# Shaping a Minibinder Against Holo-[acyl-carrier-protein] Synthase

A phenylalanine on a helix, set among other aromatic and aliphatic side chains, marked this site on holo-[acyl-carrier-protein] synthase from Betaproteobacteria. Lysines, arginines, a strand and a loop lay around it. The binding effects described here, like the structures, were predicted by computer and not measured at the bench.

Target sequence: MIFGIGTDIVEIQRIEKIFSKFNNRFAKKILSKKEYEAFQISNAPAHFLAKRFAAKEAVAKALGLGFRDPISFHGIEVDHNDLGAPFFKFNAQISKFLDQKKINKCHLSISDEKNIASAFVVLEV

Starting minibinder, 79 residues: MKKIEDLTEEEYKKVLQEYGLRIAIKDLKDPELADEFAEYYLNRDDDEPLTEKNKEVFKKAFEEAGVTEEMVYEVLKDR

Computed backbone of the complex, before any changes:
Amino acid sequence: MIFGIGTDIVEIQRIEKIFSKFNNRFAKKILSKKEYEAFQISNAPAHFLAKRFAAKEAVAKALGLGFRDPISFHGIEVDHNDLGAPFFKFNAQISKFLDQKKINKCHLSISDEKNIASAFVVLEV
Amino acid sequence: MKKIEDLTEEEYKKVLQEYGLRIAIKDLKDPELADEFAEYYLNRDDDEPLTEKNKEVFKKAFEEAGVTEEMVYEVLKDR
């Protein structure tokens, strides 16, 4: 049964403009500590940031809570499996919240083009 | 409902936790306002007090982004 769905679309040029000026201050607003380590070796920093922003916005929308406690950008992490498919990892506070809502599956799909990143999330109970 | 200009510094931080990145990245059409908001949102240390200019930029950004006093109330009532 579907608990919620969320989608988000972001212009990579806007991400690139902000990143070019604010660098690590901007990246650290979006990324978990572990994601930031992967970001530092990325060949496409604006695409990297845009995908994570879109994914985290999408799951926040799917939850229906946005970024109100316990939901935070730093508490949400995007990782990839052996096939390169993205999935979420959540910190302990968010994991507890998901368990309380009986959400047991979180599906993530991310797409990007030259100037657009998009994410789609489905949450199942 | 509390007016946006009457928020405490802690309340501004909570509202920015919800909307700050979205506003900075997506919601502002005026390029000058977008740059001013990004300066305020990204270049300020957490322990710096809000200036009157910061609050003015913040209010204008919320208005252009469509962040209403009702939306602010929704964020703050769950704290």
């Amino acid at each position: 049964m579907i608990f919620g769905i969320g989608t988000d679309i972001v212009e990579i040029q806007r991400i690139e403009k902000i990143f070019s000026k604010f660098n690590n201050r901007f990246a650290k607003k979006i990324l978990s500590k572990k994601e930031y380590e992967a970001f530092q070796i990325s060949n496409a920093p604006a695409h990297f940031l845009a995908k994570r922003f879109a994914a985290k916005e999408a799951v926040a929308k799917a939850l229906g809570l946005g970024f109100r406690d316990p939901i935070s950008f730093h508490g949400i992490e995007v990782d990839h499996n052996d096939l390169g498919a993205p999935f979420f990892k959540f910190n302990a506070q968010i994991s507890k919240f998901l368990d309380q809502k009986k959400i047991n599956k979180c599906h993530l799909s991310i797409s990007d083009e030259k100037n657009i990143a998009s994410a789609f999330v489905v949450l199942e109970v | 409902m509390k007016k946006i200009e009457d928020l405490t510094e802690e309340e501004y931080k909570k509202v920015l936790q919800e909307y700050g990145l979205r506003i900075a990245i997506k919601d502002l059409k005026d390029p000058e306002l977008a740059d001013e908001f990004a300066e305020y949102y990204l270049n300020r240390d957490d322990d710096e007090p809000l200036t009157e200019k910061n609050k003015e930029v913040f209010k204008k950004a919320f208005e252009e982004a469509g962040v209403t006093e009702e939306m602010v109330y929704e964020v703050l009532k769950d704290r």

Each candidate was built from and compared with the parent sequence, meaning the best design up to that point. All substitutions were in the binder.

## Helix 1, the target loop and the hydrophobic patch

E18Q/P31E was predicted to boost binding. In binder helix 1, Glu18 had rested against target Phe67 and hydrogen-bonded to the Arg68 backbone; the neutral glutamine lay against Gly66 and bonded to the Phe67 backbone. In helix 2, the new Glu31 grazed target Lys17, a complementary charge, while salt bridges to target Arg14 and Lys21 lapsed. Neither substitution was tested alone, and both entered the parent sequence.

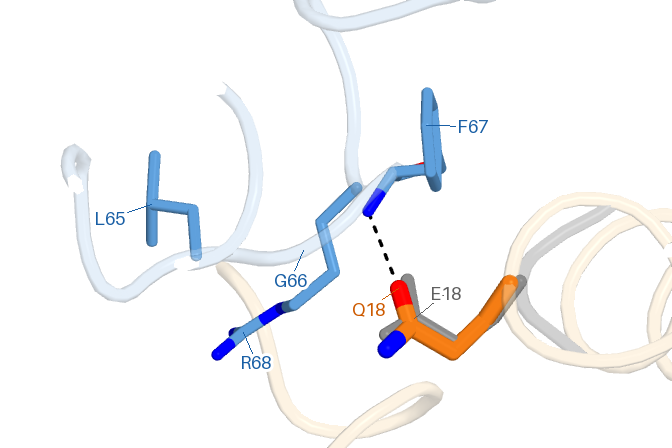
E18Q beside target Gly66, Phe67 and Arg68, with the old side chain in gray, the new one in orange and target residues in blue. The close-ups each come from a single predicted structure, whose polar contacts are dashed; the text goes by what most predictions agree on, which may be fewer bonds.

L21E/D78Y scored far below the parent sequence. Leu21, in binder helix 1, had nestled among target Phe26, Lys29, Ile30 and Phe73. Glutamate still reached the aromatic rings, but burying a carboxylate strips away its water, a likely source of the loss. Near the binder's C-terminus, Tyr78 also traded a salt bridge with target Arg68 for simple packing.

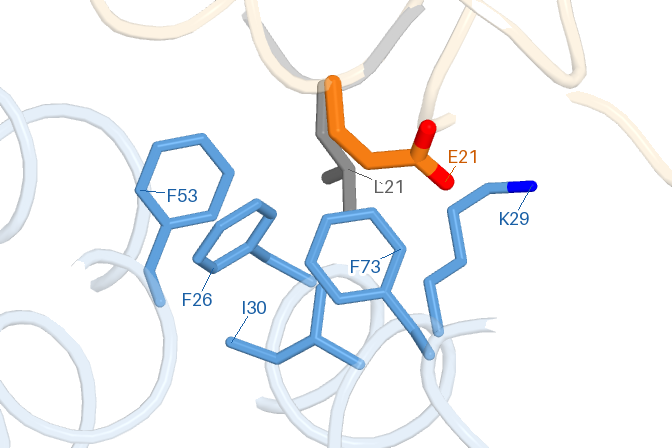
L21E among target Phe26, Lys29, Ile30, Phe53 and Phe73.

L21V/Y41A was a poorer predicted binder. Valine kept position 21 nonpolar, but the shorter side chain lost target Phe26 while meeting Phe53, and binder Gln17 lost its hydrogen bonds to the target loop. In helix 2, alanine only brushed target Lys29, as Tyr41 had. Shape at position 21 may therefore have mattered alongside hydrophobicity, although removing the tyrosine ring could have contributed.

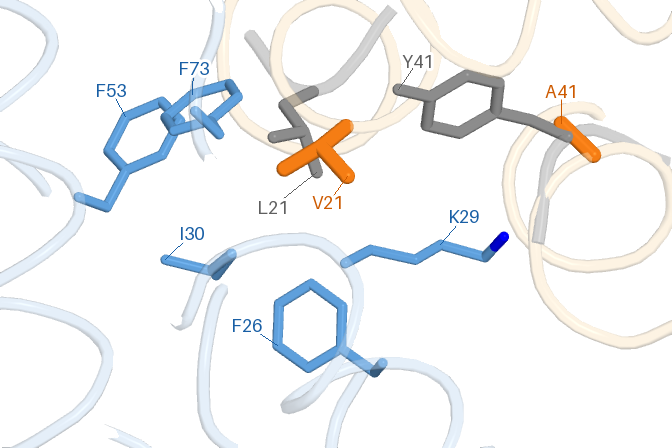
L21V/Y41A with target Phe26, Lys29, Ile30, Phe53 and Phe73.

## Helix 2 and the adjoining aromatic surface

Y41W/L42R was predicted to diminish binding sharply. Tryptophan made fuller contact with target Lys29, but its neighbor in helix 2, Leu42, had covered target Phe22, Phe26 and Lys29. Arginine retained only Phe22 of these and brought a positive charge close to target Arg25, whose salt bridge with binder Asp45 disappeared. Lost packing and repulsion plausibly acted together.

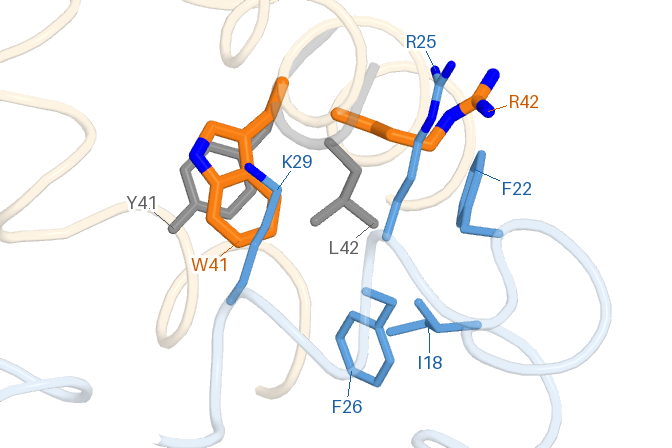
Y41W/L42R near target Phe22, Arg25, Phe26 and Lys29.

I25D/E39S was a far poorer predicted binder. Ile25, in helix 1, had fitted against target Ile15, Phe26 and Phe53, whereas Glu39, in helix 2, had only skimmed target Lys21 and Phe22. This candidate could not be placed reliably on the target, so its contacts were unknown. A charge facing the hydrophobic patch was the likelier cause.

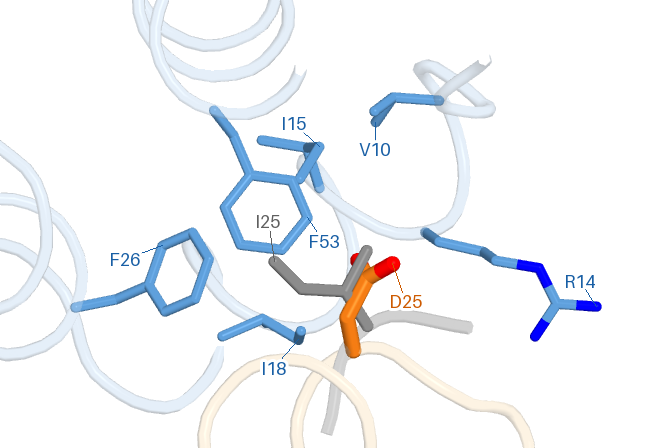
I25D with target Ile15, Ile18, Phe26 and Phe53.

L21S/Y41H scored far below the parent sequence. Of the leucine's target partners, the small, polar serine kept only Phe73, and binder Gln17 again lost its hydrogen bonds. Histidine remained as marginal against target Lys29 as tyrosine had been, which pointed to the underfilled patch as the main cost.

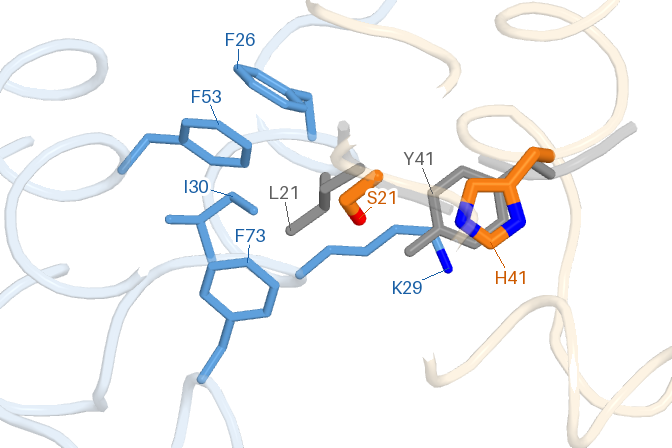
L21S/Y41H facing target Phe26, Lys29, Ile30 and Phe73.

## The strand, the rim and the surroundings of target Phe53

K26S/V75I left predicted binding essentially unchanged. Lys26, in the loop after binder helix 1, had formed a salt bridge with target Asp8, bonded to the Ile9 backbone and leaned on Phe53. Serine kept none of this, and Ile75 in helix 4 lost valine's faint contact with target Arg68. New contacts elsewhere, including binder Gln18 against target Phe67, may have compensated. The parent sequence was retained.

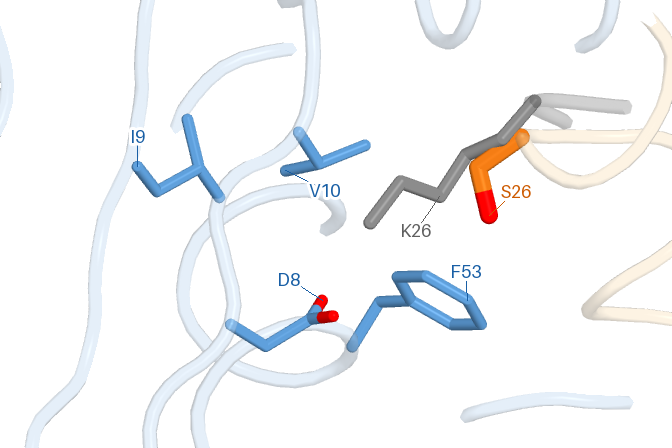
K26S beside target Asp8, Ile9, Val10 and Phe53.

A34H/E74D scored about level with the parent sequence and was not kept. His34, in helix 2, reached target Ile18 where alanine had had no lasting partner, but binder Lys26 slipped off target Phe53. In helix 4, position 74 bonded to target Arg68 through its backbone, which the shorter aspartate could still do.

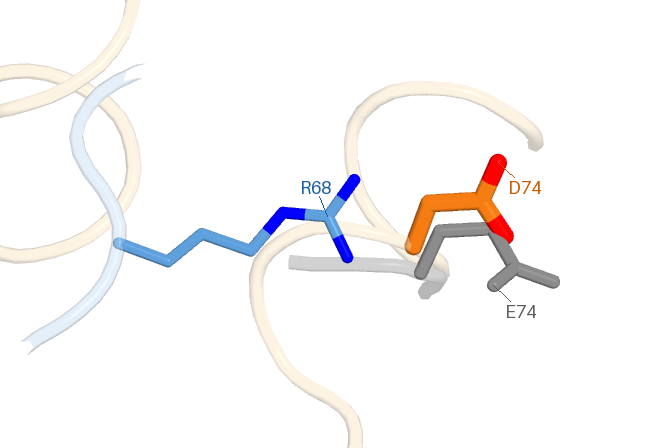
E74D next to target Arg68.

R22L/E74I was predicted to diminish binding. Leu22, in helix 1, pressed more closely against target Phe53 and Glu57 than arginine had, and Ile74 preserved the backbone bond to target Arg68. Binder Lys26 lost its hold on target Asp8, Ile9 and Phe53, but that loss had been tolerated in K26S/V75I. Removing charges complementary to target Glu57 and Arg68 offered another possible explanation.

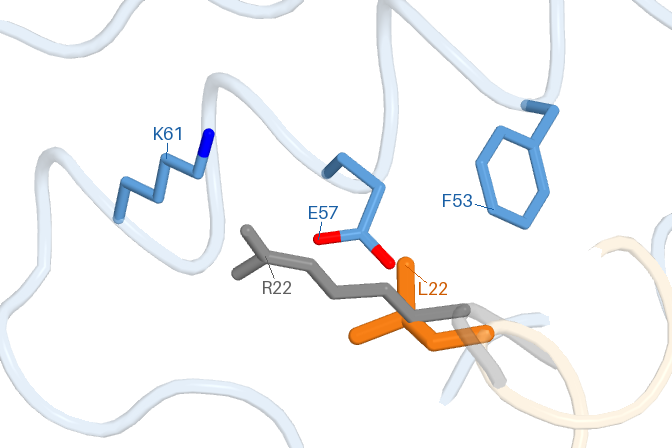
R22L near target Phe53, Glu57 and Lys61.

L21R/I25V gave a much poorer predicted binder. Valine retained all the target partners of Ile25. The arginine hydrogen-bonded to the backbone of target Lys29, but left Phe26 and ran alongside Ile30, Phe53 and Phe73. The new bond probably could not repay the cost of a charged side chain in such nonpolar surroundings.

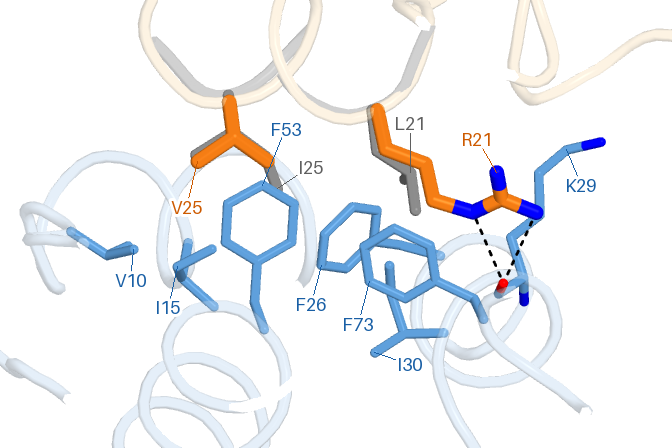
L21R/I25V among target Ile15, Phe26, Lys29, Ile30, Phe53 and Phe73.

## Behind the binding face

Y12F/V15L scored above the parent sequence. Neither helix 1 position touched the target consistently, before or after, although a salt bridge appeared between binder Asp46 and target Lys29. The more hydrophobic side chains may have adjusted the binder's own packing, but direct contacts did not explain the gain. Both substitutions were carried forward.

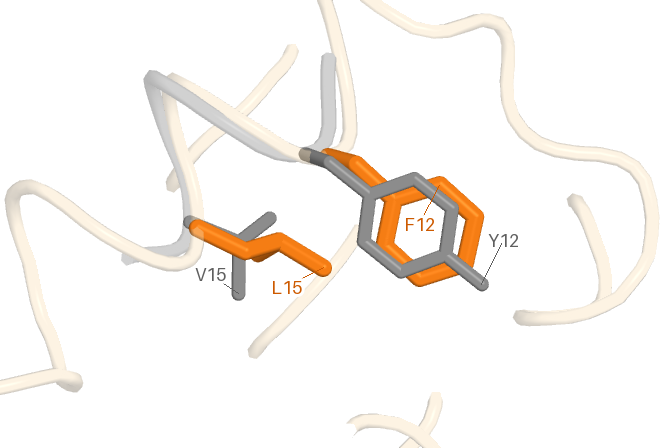
Y12F/V15L, with no target residue near enough to be drawn.

Y40E/V67I was a better predicted binder and became the parent sequence. Position 40 in helix 2 and position 67 in a loop stayed clear of the target in both designs. Elsewhere, binder Glu74 gained a salt bridge with target Arg68, suggesting an indirect effect that could not be assigned to either substitution.

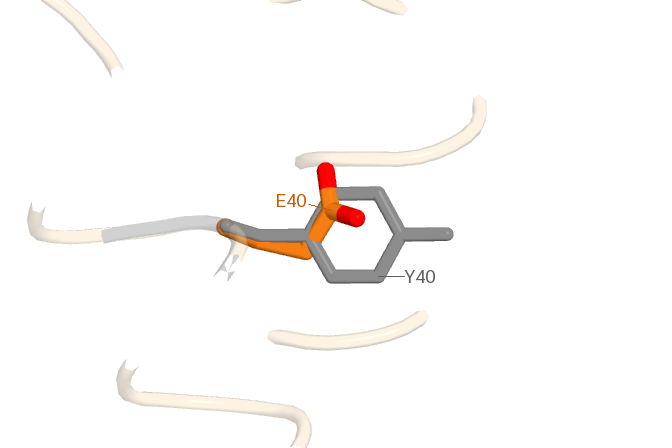
Y40E, with no target residue within drawing distance.

## The polar border and outer surface

R22Q/R79V scored below the parent sequence. Binder Arg22 by then lay against target Glu57, whereas glutamine only grazed Glu57 and Phe53. Terminal position 79 had no persistent partner in either form. As with R22L/E74I, the result was consistent with a preference for positive charge near the target's glutamate.

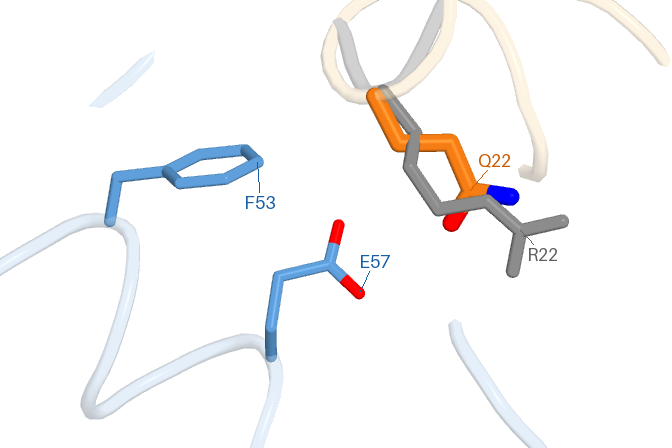
R22Q beside target Phe53 and Glu57.

A38G/N43Q was predicted to diminish binding. Gln43, in the loop after helix 2, kept asparagine's contact with target Phe22 and added a backbone hydrogen bond to target Arg25. Gly38 lost alanine's light touch on target Arg14, and binder Arg22 and Lys26 lost packing. Glycine's flexibility may also have destabilized helix 2.

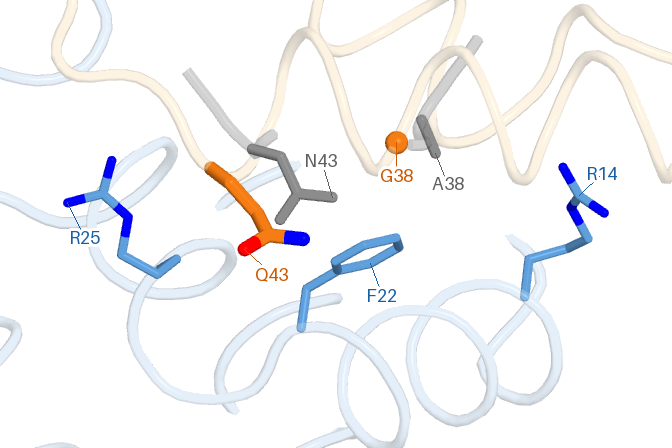
A38G/N43Q with target Arg14, Phe22 and Arg25.

E70K/V72I made no appreciable difference to predicted binding and was set aside. Neither the old nor the new residues at these helix 4 positions engaged the target, and the loss of a bond from binder Gln18 to the target Arg68 backbone carried no evident cost.

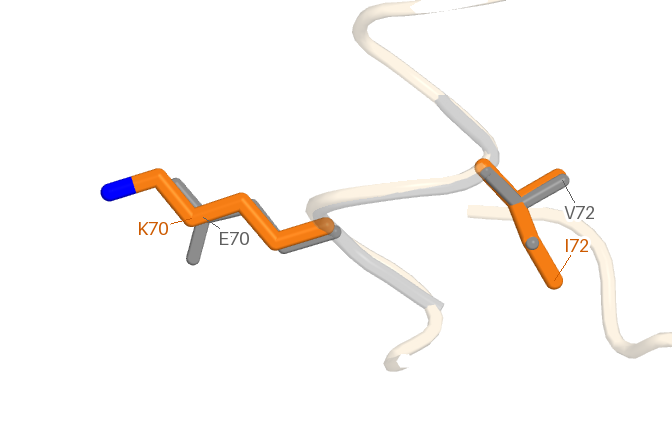
E70K/V72I, with no target residue close enough to show.

E9D/E70K scored roughly even with the parent sequence, which stayed in place. Position 9 in helix 1, like position 70, lacked a stable target partner before and after. Binder Glu74 lost its salt bridge with target Arg68, so that bridge alone seemed unlikely to explain the earlier gain from Y40E/V67I.

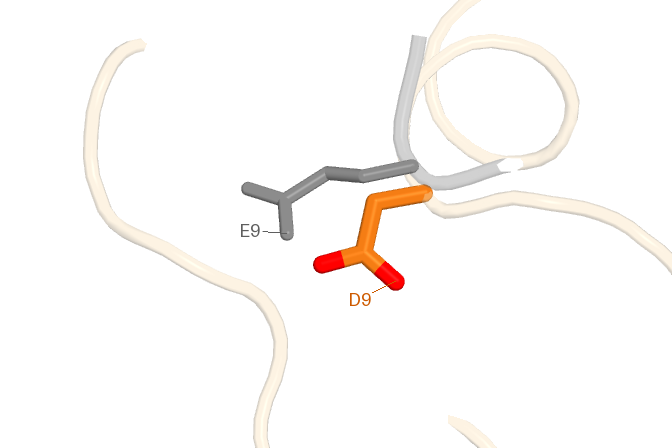
E9D, with no target residue near enough to appear.

D35T/D46S was a poorer predicted binder. In the parent sequence, Asp35 of helix 2 paired with target Arg14 and Lys17, and loop residue Asp46 paired with target Lys29. Threonine merely brushed target Lys21, and serine found no lasting partner. Removing acids from this basic border probably accounted for the decline.

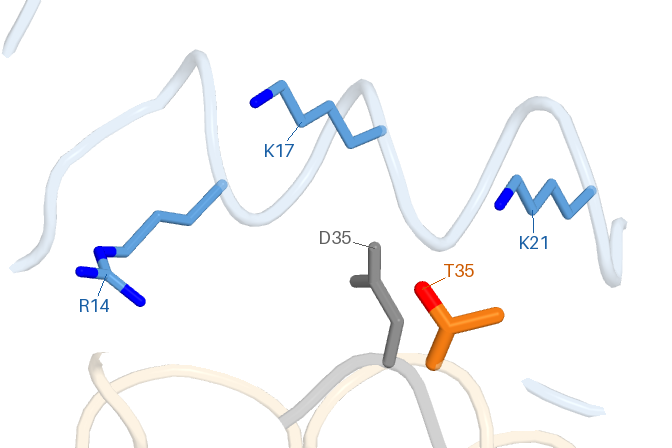
D35T near target Arg14, Lys17 and Lys21.

## The assembled interface

The best design combined E18Q/P31E, Y12F/V15L and Y40E/V67I. It scored far above the starting minibinder, and its interface was modelled with confidence.

Final sequence: MKKIEDLTEEEFKKLLQQYGLRIAIKDLKDEELADEFAEEYLNRDDDEPLTEKNKEVFKKAFEEAGITEEMVYEVLKDR

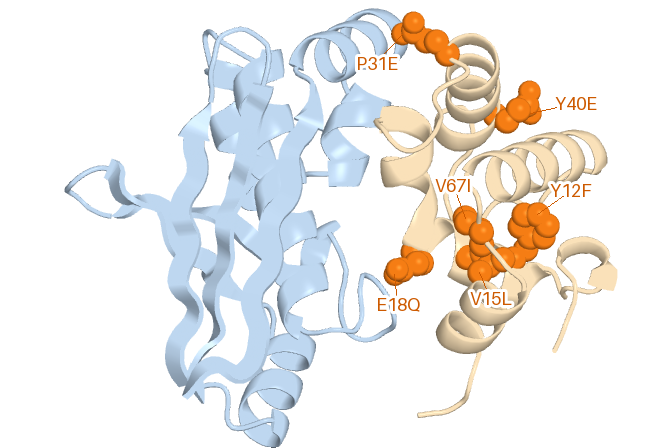
The whole final complex, with the target in pale blue, the binder in pale orange and side chains that differ from the start as orange spheres.

The predictions favored a nonpolar center, with binder Leu21, Ile25 and Leu42 converging on target Phe26 and covering the rings around it. Every candidate that put a charge at one of these positions fared far worse, and those that shortened Leu21 also lost ground, although each carried a second substitution.

Around that center, the predictions favored complementary charges: acids at binder positions 31, 35, 45 and 46 facing the target's lysines and arginines, and binder Arg22 beside target Glu57. Binder Gln17 and Gln18 supplied hydrogen bonds to the target loop, whereas binder Lys26 appeared replaceable. Away from the target, the Phe12/Leu15 and Glu40/Ile67 pairs were worth retaining. The changes to avoid were charged or undersized side chains in the center, positive charge beside target Arg25, loss of the bordering acids and, more tentatively, glycine in helix 2.